Researcher: The target is a bacterial hypoxanthine phosphoribosyltransferase, possibly just one domain of it, and the binder is an 82-residue minibinder.

Target: MHVETSHGGHRPGELPGGEVFRSYRGASPPRFANPVELECARILDWYGIAWDYEPTSFVLERDAEGRVTSAFTPDFFLPEQELYVEVTVMRQSLVTRKNRKLRELRRLYPDVKVKLFYRRDVERLAQRHRLQFAT

Starting design: MKAKVYVLDGDKIVKEYDANIEYIGENQAYVFVNDTLDSADFYVGAIFKVKDENGKEMIVKIKSFDIPSDSEVELEVRVIEQ

A model of the two together, with the target as the first chain:
Amino acid sequence: MHVETSHGGHRPGELPGGEVFRSYRGASPPRFANPVELECARILDWYGIAWDYEPTSFVLERDAEGRVTSAFTPDFFLPEQELYVEVTVMRQSLVTRKNRKLRELRRLYPDVKVKLFYRRDVERLAQRHRLQFAT
Amino acid sequence: MKAKVYVLDGDKIVKEYDANIEYIGENQAYVFVNDTLDSADFYVGAIFKVKDENGKEMIVKIKSFDIPSDSEVELEVRVIEQ
């Protein structure tokens, strides 16, 4: 077992409030941006789906000097599904902006799978994964 | 709403930018800089102090960004301290 001891005997999936994420694969404790991301993490963990939080940033554009001028970091990565997930609760205008970034990411990185999900979409994915292994 | 973005070097403020902020979650916001900018200041993981027009101060970290011109940057940030 290699786990960074982050503080006071806590593992990365053990949060200060006593919550334990058993399927979390990240190297450091997750710090969620909003309650919906936390709910999604709980759903993934409850179904036993391995997950990382914000593990990878993708360069989408560079200027003429080679400096990065656009980058995108999906919320979750599910290593067993090889799938990045961006979770949204957002207004239509922000969803449109996110979808444009996802199209550019897919164009530049054709082997990368990424989806924009609401909470219930994460739950549906987790349920399907569980059913594939239930019998 | 209006905001100021402060670029830090250790504890010192070394630059500031005029911006707008749009809160989209408890620890999440978009920040829109409309100011002559140094693009080297903006990268995933960069940390800034931000003060909104109501006097709320926060430390934020860039999750995602776009720099479409010499005077515009759009940041999706996480609030890591308030």

How does the binder sit?

Modeller: Every structure and outcome here is computed rather than measured, with changes in binding reflecting how a structure prediction model rates each variant's interface. The binder's fifth strand, from Lys63 to Ile67, pairs with the target's Thr69 to Thr73 stretch. On its sixth strand, Glu74 and Glu76 form salt bridges with target Arg97 and Lys98, and Arg78 with target Glu37, Glu54 and Asp75. Binder Asn27 and Gln28 rest against target Ala33.

Researcher: What happens with Phe65 to Tyr and Val79 to Gln in the binder?

Modeller: Phe65 lies against target Val68, Thr69 and Ala71, and its backbone hydrogen-bonds to Ala71 and Lys101. Val79 only grazes target Arg31. Predicted affinity falls sharply, and no reliable pose emerges. Both edits add polarity to hydrophobic positions, and either could be responsible.

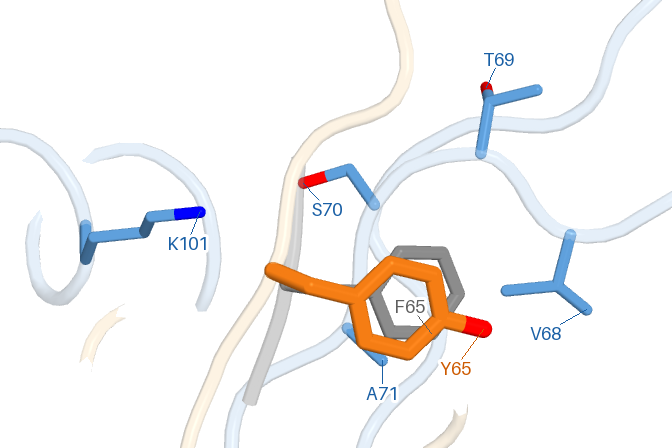
Phe65 to Tyr, with the old side chain gray, the new one orange, and target Val68, Thr69, Ser70, Ala71 and Lys101 blue. Dashes in these pictures mark polar contacts in a single prediction; the discussion ignores those that don't recur across predictions.

Researcher: And Glu22 to Asp, Tyr30 to Leu and Phe65 to Ile?

Modeller: Glu22 forms a salt bridge with target Arg91, Tyr30 leans on target Leu94, and Phe65 sits in the paired strand. This candidate scores far below the start and cannot be placed with confidence. Smaller side chains may fail to reach their partners.

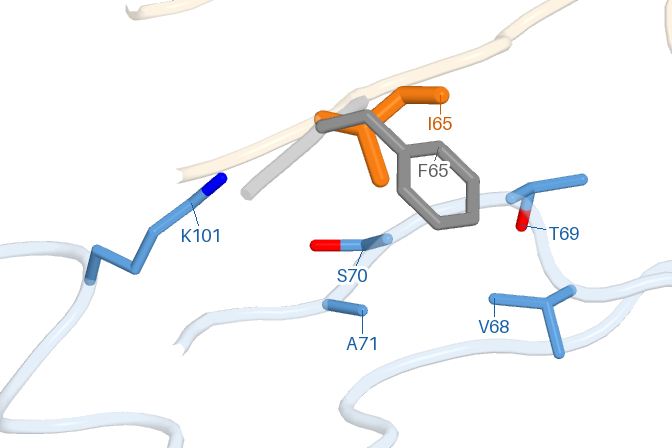
Phe65 to Ile beside target Val68, Thr69, Ala71 and Lys101.

Researcher: What about Glu74 to Lys alone?

Modeller: Glu74 pairs with Arg97 on a target helix. Predicted binding is much weaker, with no dependable pose. Reversing the charge probably turns attraction into repulsion.

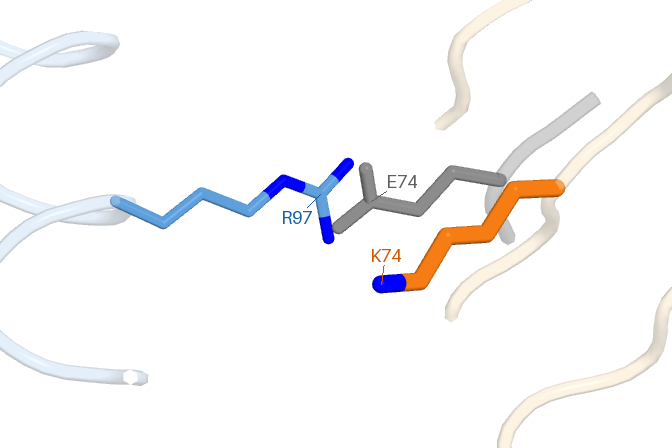
Glu74 to Lys beside target Arg97.

Researcher: How does Gly25 to Ala fare?

Modeller: Gly25, on the second strand, just brushes target Ala33 and Asn34. Predicted affinity rises sharply, making this the best design so far. The new methyl group rests against Asn34, probably filling a small gap, and alanine may also steady the strand.

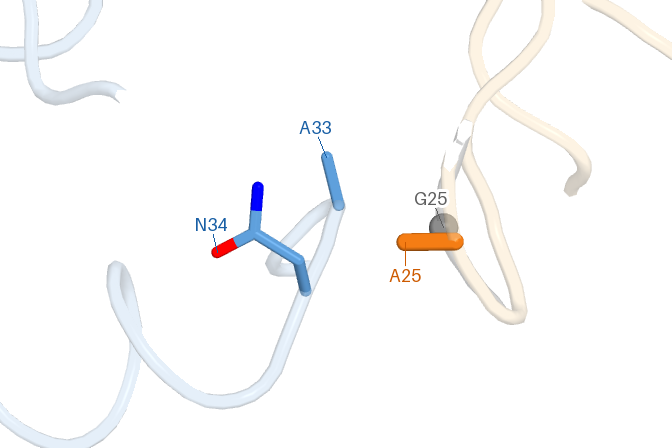
Gly25 to Ala beside target Ala33 and Asn34.

Researcher: With Ala25 carried forward, what about Glu74 to Tyr, Arg78 to Leu and Val79 to Lys?

Modeller: Glu74 pairs with target Arg97. Arg78 now bridges to target Glu54, touches Ala33 and hydrogen-bonds to the Arg31 backbone, while Val79 has no consistent partner. The candidate scores far below the best design so far, and its placement is uncertain. Removing both salt bridges is a plausible cause.

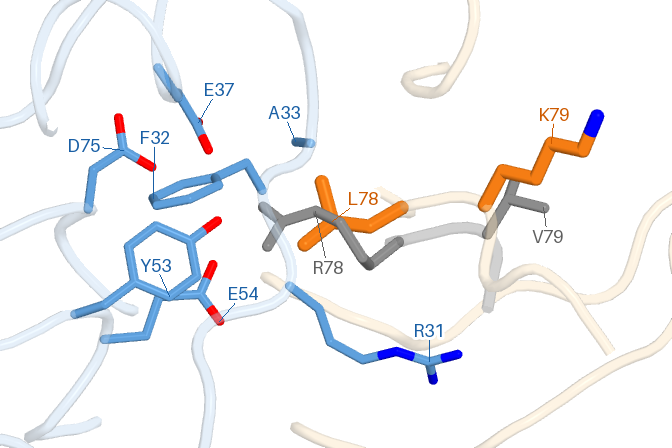
Arg78 to Leu and Val79 to Lys near target Arg31, Ala33 and Glu54.

Researcher: And Ser39 to Lys, Lys51 to Val and Arg78 to His?

Modeller: Loop residue Ser39 skims target Arg67, Lys51 on the fourth strand has no lasting target contact, and Arg78 bridges to target Glu54. Predicted binding is stronger, so all three edits stay. Lys39 forms a salt bridge with target Asp63 and lies along Arg67. His78 touches target Ala33 and hydrogen-bonds to Glu54, while Val51 gains no partner. The new charge pair may help, but no edit is isolated.

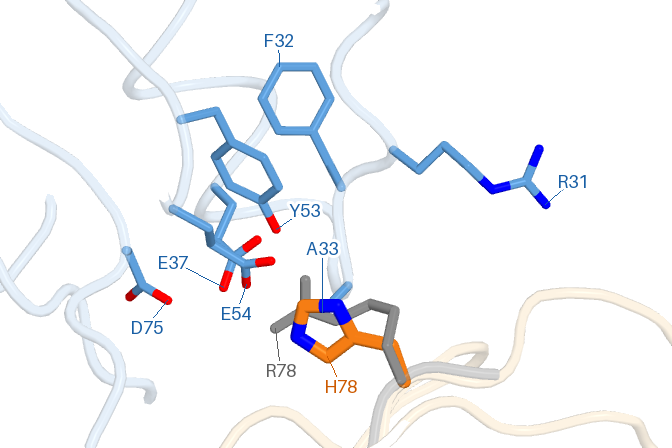
Arg78 to His near target Arg31, Ala33, Tyr53 and Glu54.

Researcher: What comes of Phe65 to Arg, Asp66 to Ala and His78 to Asn?

Modeller: Phe65 covers target Val68, Thr69 and Ala71. Asp66 hydrogen-bonds to target Ser70 and pairs with Lys101, and His78 meets target Ala33 and Glu54. Predicted affinity falls steeply, leaving no trustworthy pose. Losing aromatic packing and a neighbouring salt bridge together may loosen the paired strand.

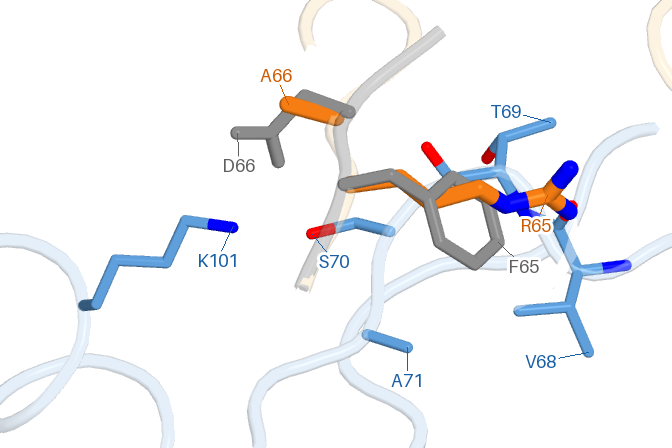
Phe65 to Arg and Asp66 to Ala, laid onto the earlier design's pose, near target Val68, Ser70, Ala71 and Lys101.

Researcher: And Asn27 to Met, Phe65 to Val and His78 to Gln?

Modeller: Loop residue Asn27 touches target Ala33 and shares a backbone hydrogen bond with it. Phe65 and His78 sit as just described. Predicted binding is far weaker, without a convincing pose. Separate patches change at once, so the cause is unresolved.

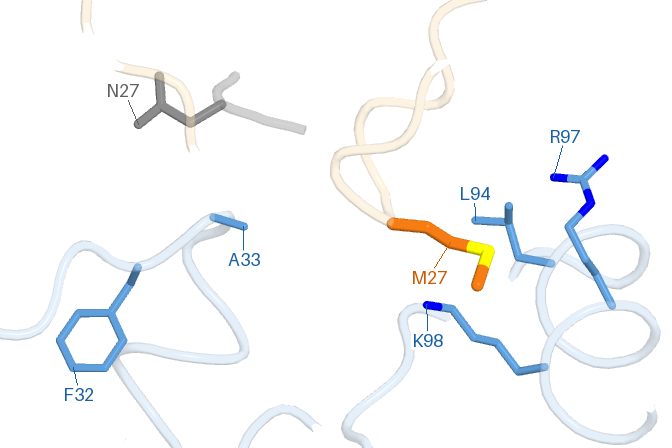
Asn27 to Met, laid onto the earlier design's pose, with target Phe32, Ala33, Leu94, Arg97 and Lys98.

Researcher: What does Ser64 to Asn do?

Modeller: Ser64, in the paired strand, touches target Phe72 and hydrogen-bonds to the Thr73 backbone. The candidate scores below the best design so far. Asn64 keeps both contacts, but binder His78 loses its hydrogen bond to target Glu54. The larger side chain may shift how the binder sits.

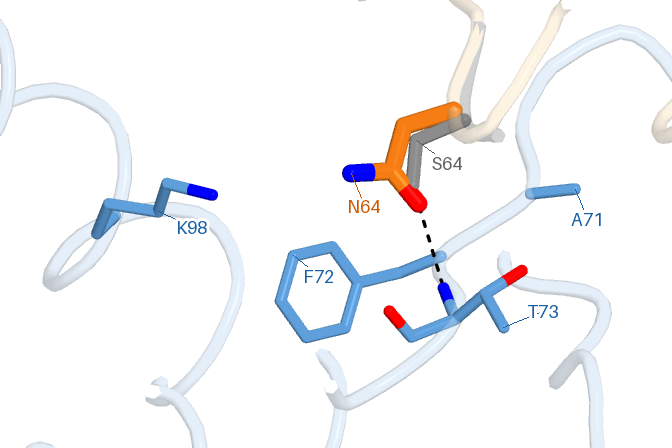
Ser64 to Asn beside target Ala71, Phe72, Thr73 and Lys98.

Researcher: And Val44 to Ser?

Modeller: Val44, in a loop, rests on target Ser57. Predicted affinity falls. Ser44 trades that packing for a hydrogen bond. Binder Phe65 gains contact with target Ser70, while binder Lys63 stops packing against target Glu54. A polar bond that competes with water may be worth less here than valine's nonpolar fit.

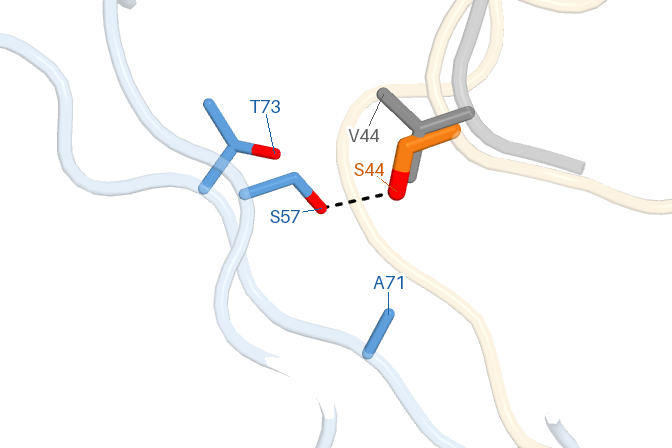
Val44 to Ser near target Ser57, Ala71 and Thr73.

Researcher: What about Tyr30 to His, Phe65 to Tyr and Glu76 to Tyr?

Modeller: Tyr30 lies against target Leu94 and Arg97, and Phe65 against the target strand. Glu76 pairs with target Lys98 but sits near the like-charged Glu86. Predicted binding is much weaker, and the pose is unresolved. Any relief of repulsion is presumably outweighed by the lost salt bridge or altered packing.

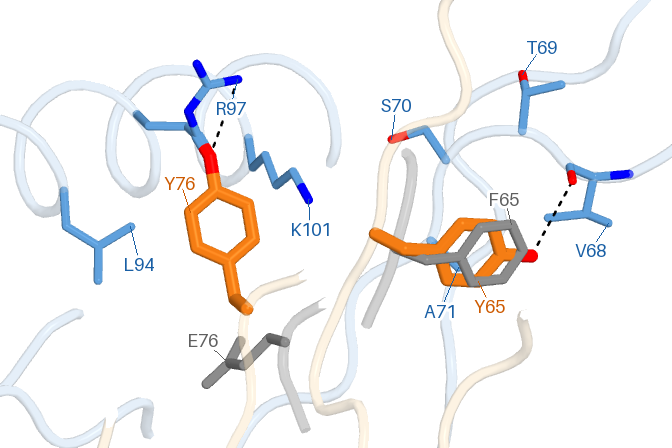
Phe65 to Tyr and Glu76 to Tyr near target Val68, Ala71, Leu94, Arg97 and Lys101.

Researcher: And Asn27 to Thr with Ala40 to Pro?

Modeller: Asn27 holds its backbone bond to target Ala33, and Ala40 scarcely reaches target Arg67. This scores far below the best design so far, with no reliable placement. Branched threonine and rigid proline both constrain the backbone, so either might distort its loop.

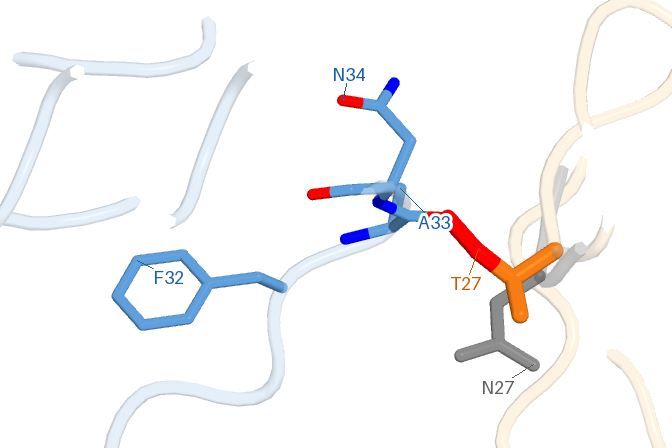
Asn27 to Thr beside target Phe32, Ala33 and Asn34.

Researcher: How about Ala19 to Gly and Met58 to Val?

Modeller: These lie on the second and fifth strands, and neither steadily contacts the target. Predicted affinity rises, and both edits are kept. The new residues also lack target partners, but binder Asn27 gains hydrogen bonds to target Arg31 and the Phe32 backbone, and binder Glu74 settles against target Arg97. Binder Ile80 lets go of Arg31. A subtle adjustment of the fold may be responsible.

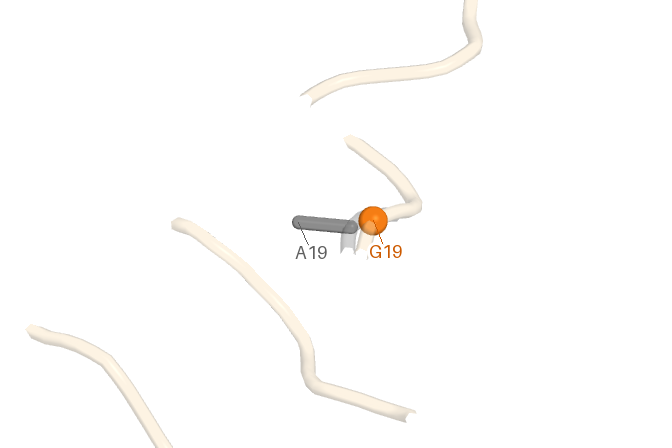
Ala19 to Gly, with no target residue close enough to draw.

Researcher: What does Val79 to Ala do in that design?

Modeller: Val79 now hydrogen-bonds through its backbone to target Arg31. Predicted affinity falls a long way. Ala79 hardly reaches Arg31, and binder His78 loses its packing against target Tyr53 and Glu54, although binder Lys63 gains a salt bridge with target Glu86. Valine favors strands, so it may hold this segment in position.

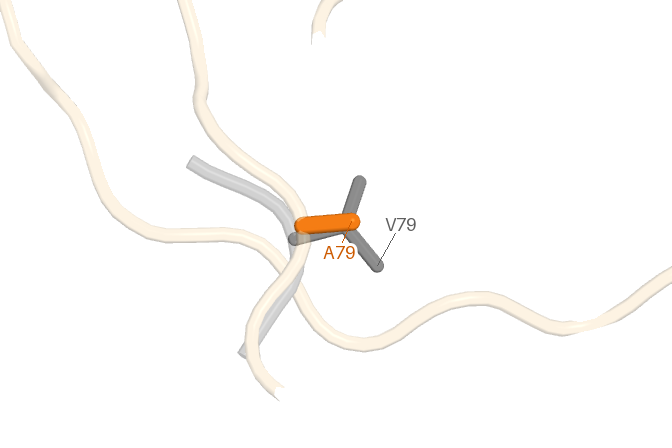
Val79 to Ala, with no target residue near enough to be shown.

Researcher: And Asn27 to Tyr, Lys63 to His and Phe65 to Leu?

Modeller: Asn27 engages target Arg31, Phe32 and Ala33. Lys63 bridges to target Glu54 and Asp75, and Phe65 covers the target strand. Predicted binding is far weaker, with no credible pose. Histidine is shorter than lysine and mostly neutral, so it probably serves those acids poorly, though the other edits may also contribute.

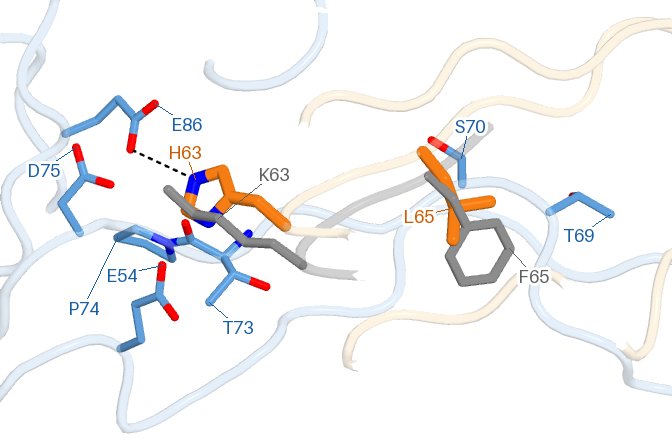
Lys63 to His and Phe65 to Leu near target Glu54, Thr69, Thr73 and Asp75.

Researcher: What about Val44 to Thr and His78 to Leu?

Modeller: Val44 rests on target Ser57. His78 fits against target Ala33, Tyr53 and Glu54, hydrogen-bonding to the last. The candidate scores below the best design so far. Thr44 keeps its packing and adds a hydrogen bond to Ser57, but Leu78 retains only Ala33. Target Arg31 regains contact with binder Ile80 and loses its bond to binder Asn27. Losing histidine's contacts may matter, as may polarity at position 44.

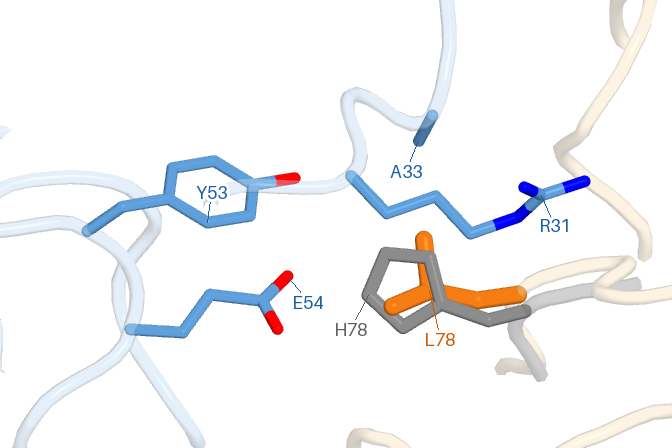
His78 to Leu near target Arg31, Ala33, Tyr53 and Glu54.

Researcher: And Ser64 to Asp with Phe65 to Ile?

Modeller: Ser64 meets target Phe72 and Thr73, and Phe65 covers target Val68, Thr69 and Ala71. Predicted binding is weaker. Asp64 keeps serine's contacts, adding a hydrogen bond to Thr73 and a salt bridge with target Lys98. Ile65 keeps the backbone bonds but loses the packing, and binder Glu74 no longer packs against target Arg97. The polar gains may not repay the missing ring, though a larger residue at 64 could itself be costly.

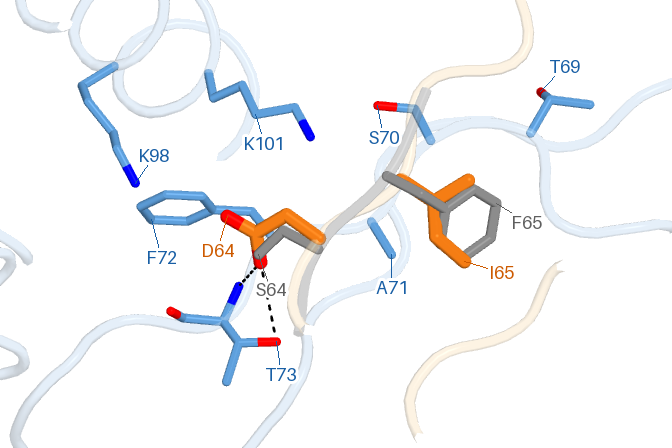
Phe65 to Ile and Ser64 to Asp near target Thr69, Ala71, Phe72, Thr73 and Lys98.

Researcher: Which design comes out best overall?

Modeller: The one carrying Ala19 to Gly, Gly25 to Ala, Ser39 to Lys, Lys51 to Val, Met58 to Val and Arg78 to His. It scores far above the start, with a confidently predicted interface.

Final design: MKAKVYVLDGDKIVKEYDGNIEYIAENQAYVFVNDTLDKADFYVGAIFKVVDENGKEVIVKIKSFDIPSDSEVELEVHVIEQ

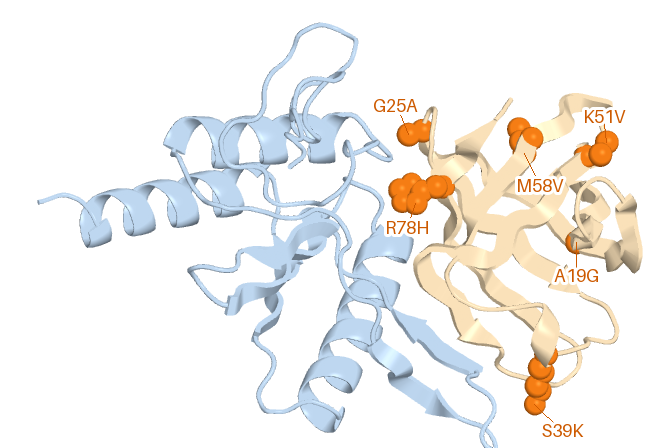
The final complex, with the target pale blue, the binder pale orange and side chains that differ from the start as orange spheres.

Researcher: So what does this target want from a binder?

Modeller: The predictions favor a binder strand paired with target Thr69 to Thr73, carrying a small serine at 64 and phenylalanine at 65. Every candidate replacing Phe65 scores lower, although none changes it alone.

Around that strand they favor complementary charges: binder Lys63 against target Glu54 and Asp75, binder Lys39 against target Asp63, and binder Glu22, Asp66, Glu74 and Glu76 against target Arg91, Lys101, Arg97 and Lys98 respectively. Of these, only Glu74 is tested alone.

Along the target's Arg31 to Asn34 loop, binder Ala25 gives the clearest predicted gain, and Val79 appears to position the backbone. The best design also has hydrogen-bonding Asn27 and His78 there, though the evidence for them comes from combined edits.

The predictions argue against a positive charge at binder position 74, alanine at 79, a bulkier side chain at 64 or a polar one at 44. They favor preserving close packing, since a new hydrogen bond or salt bridge does not reliably make up for its loss.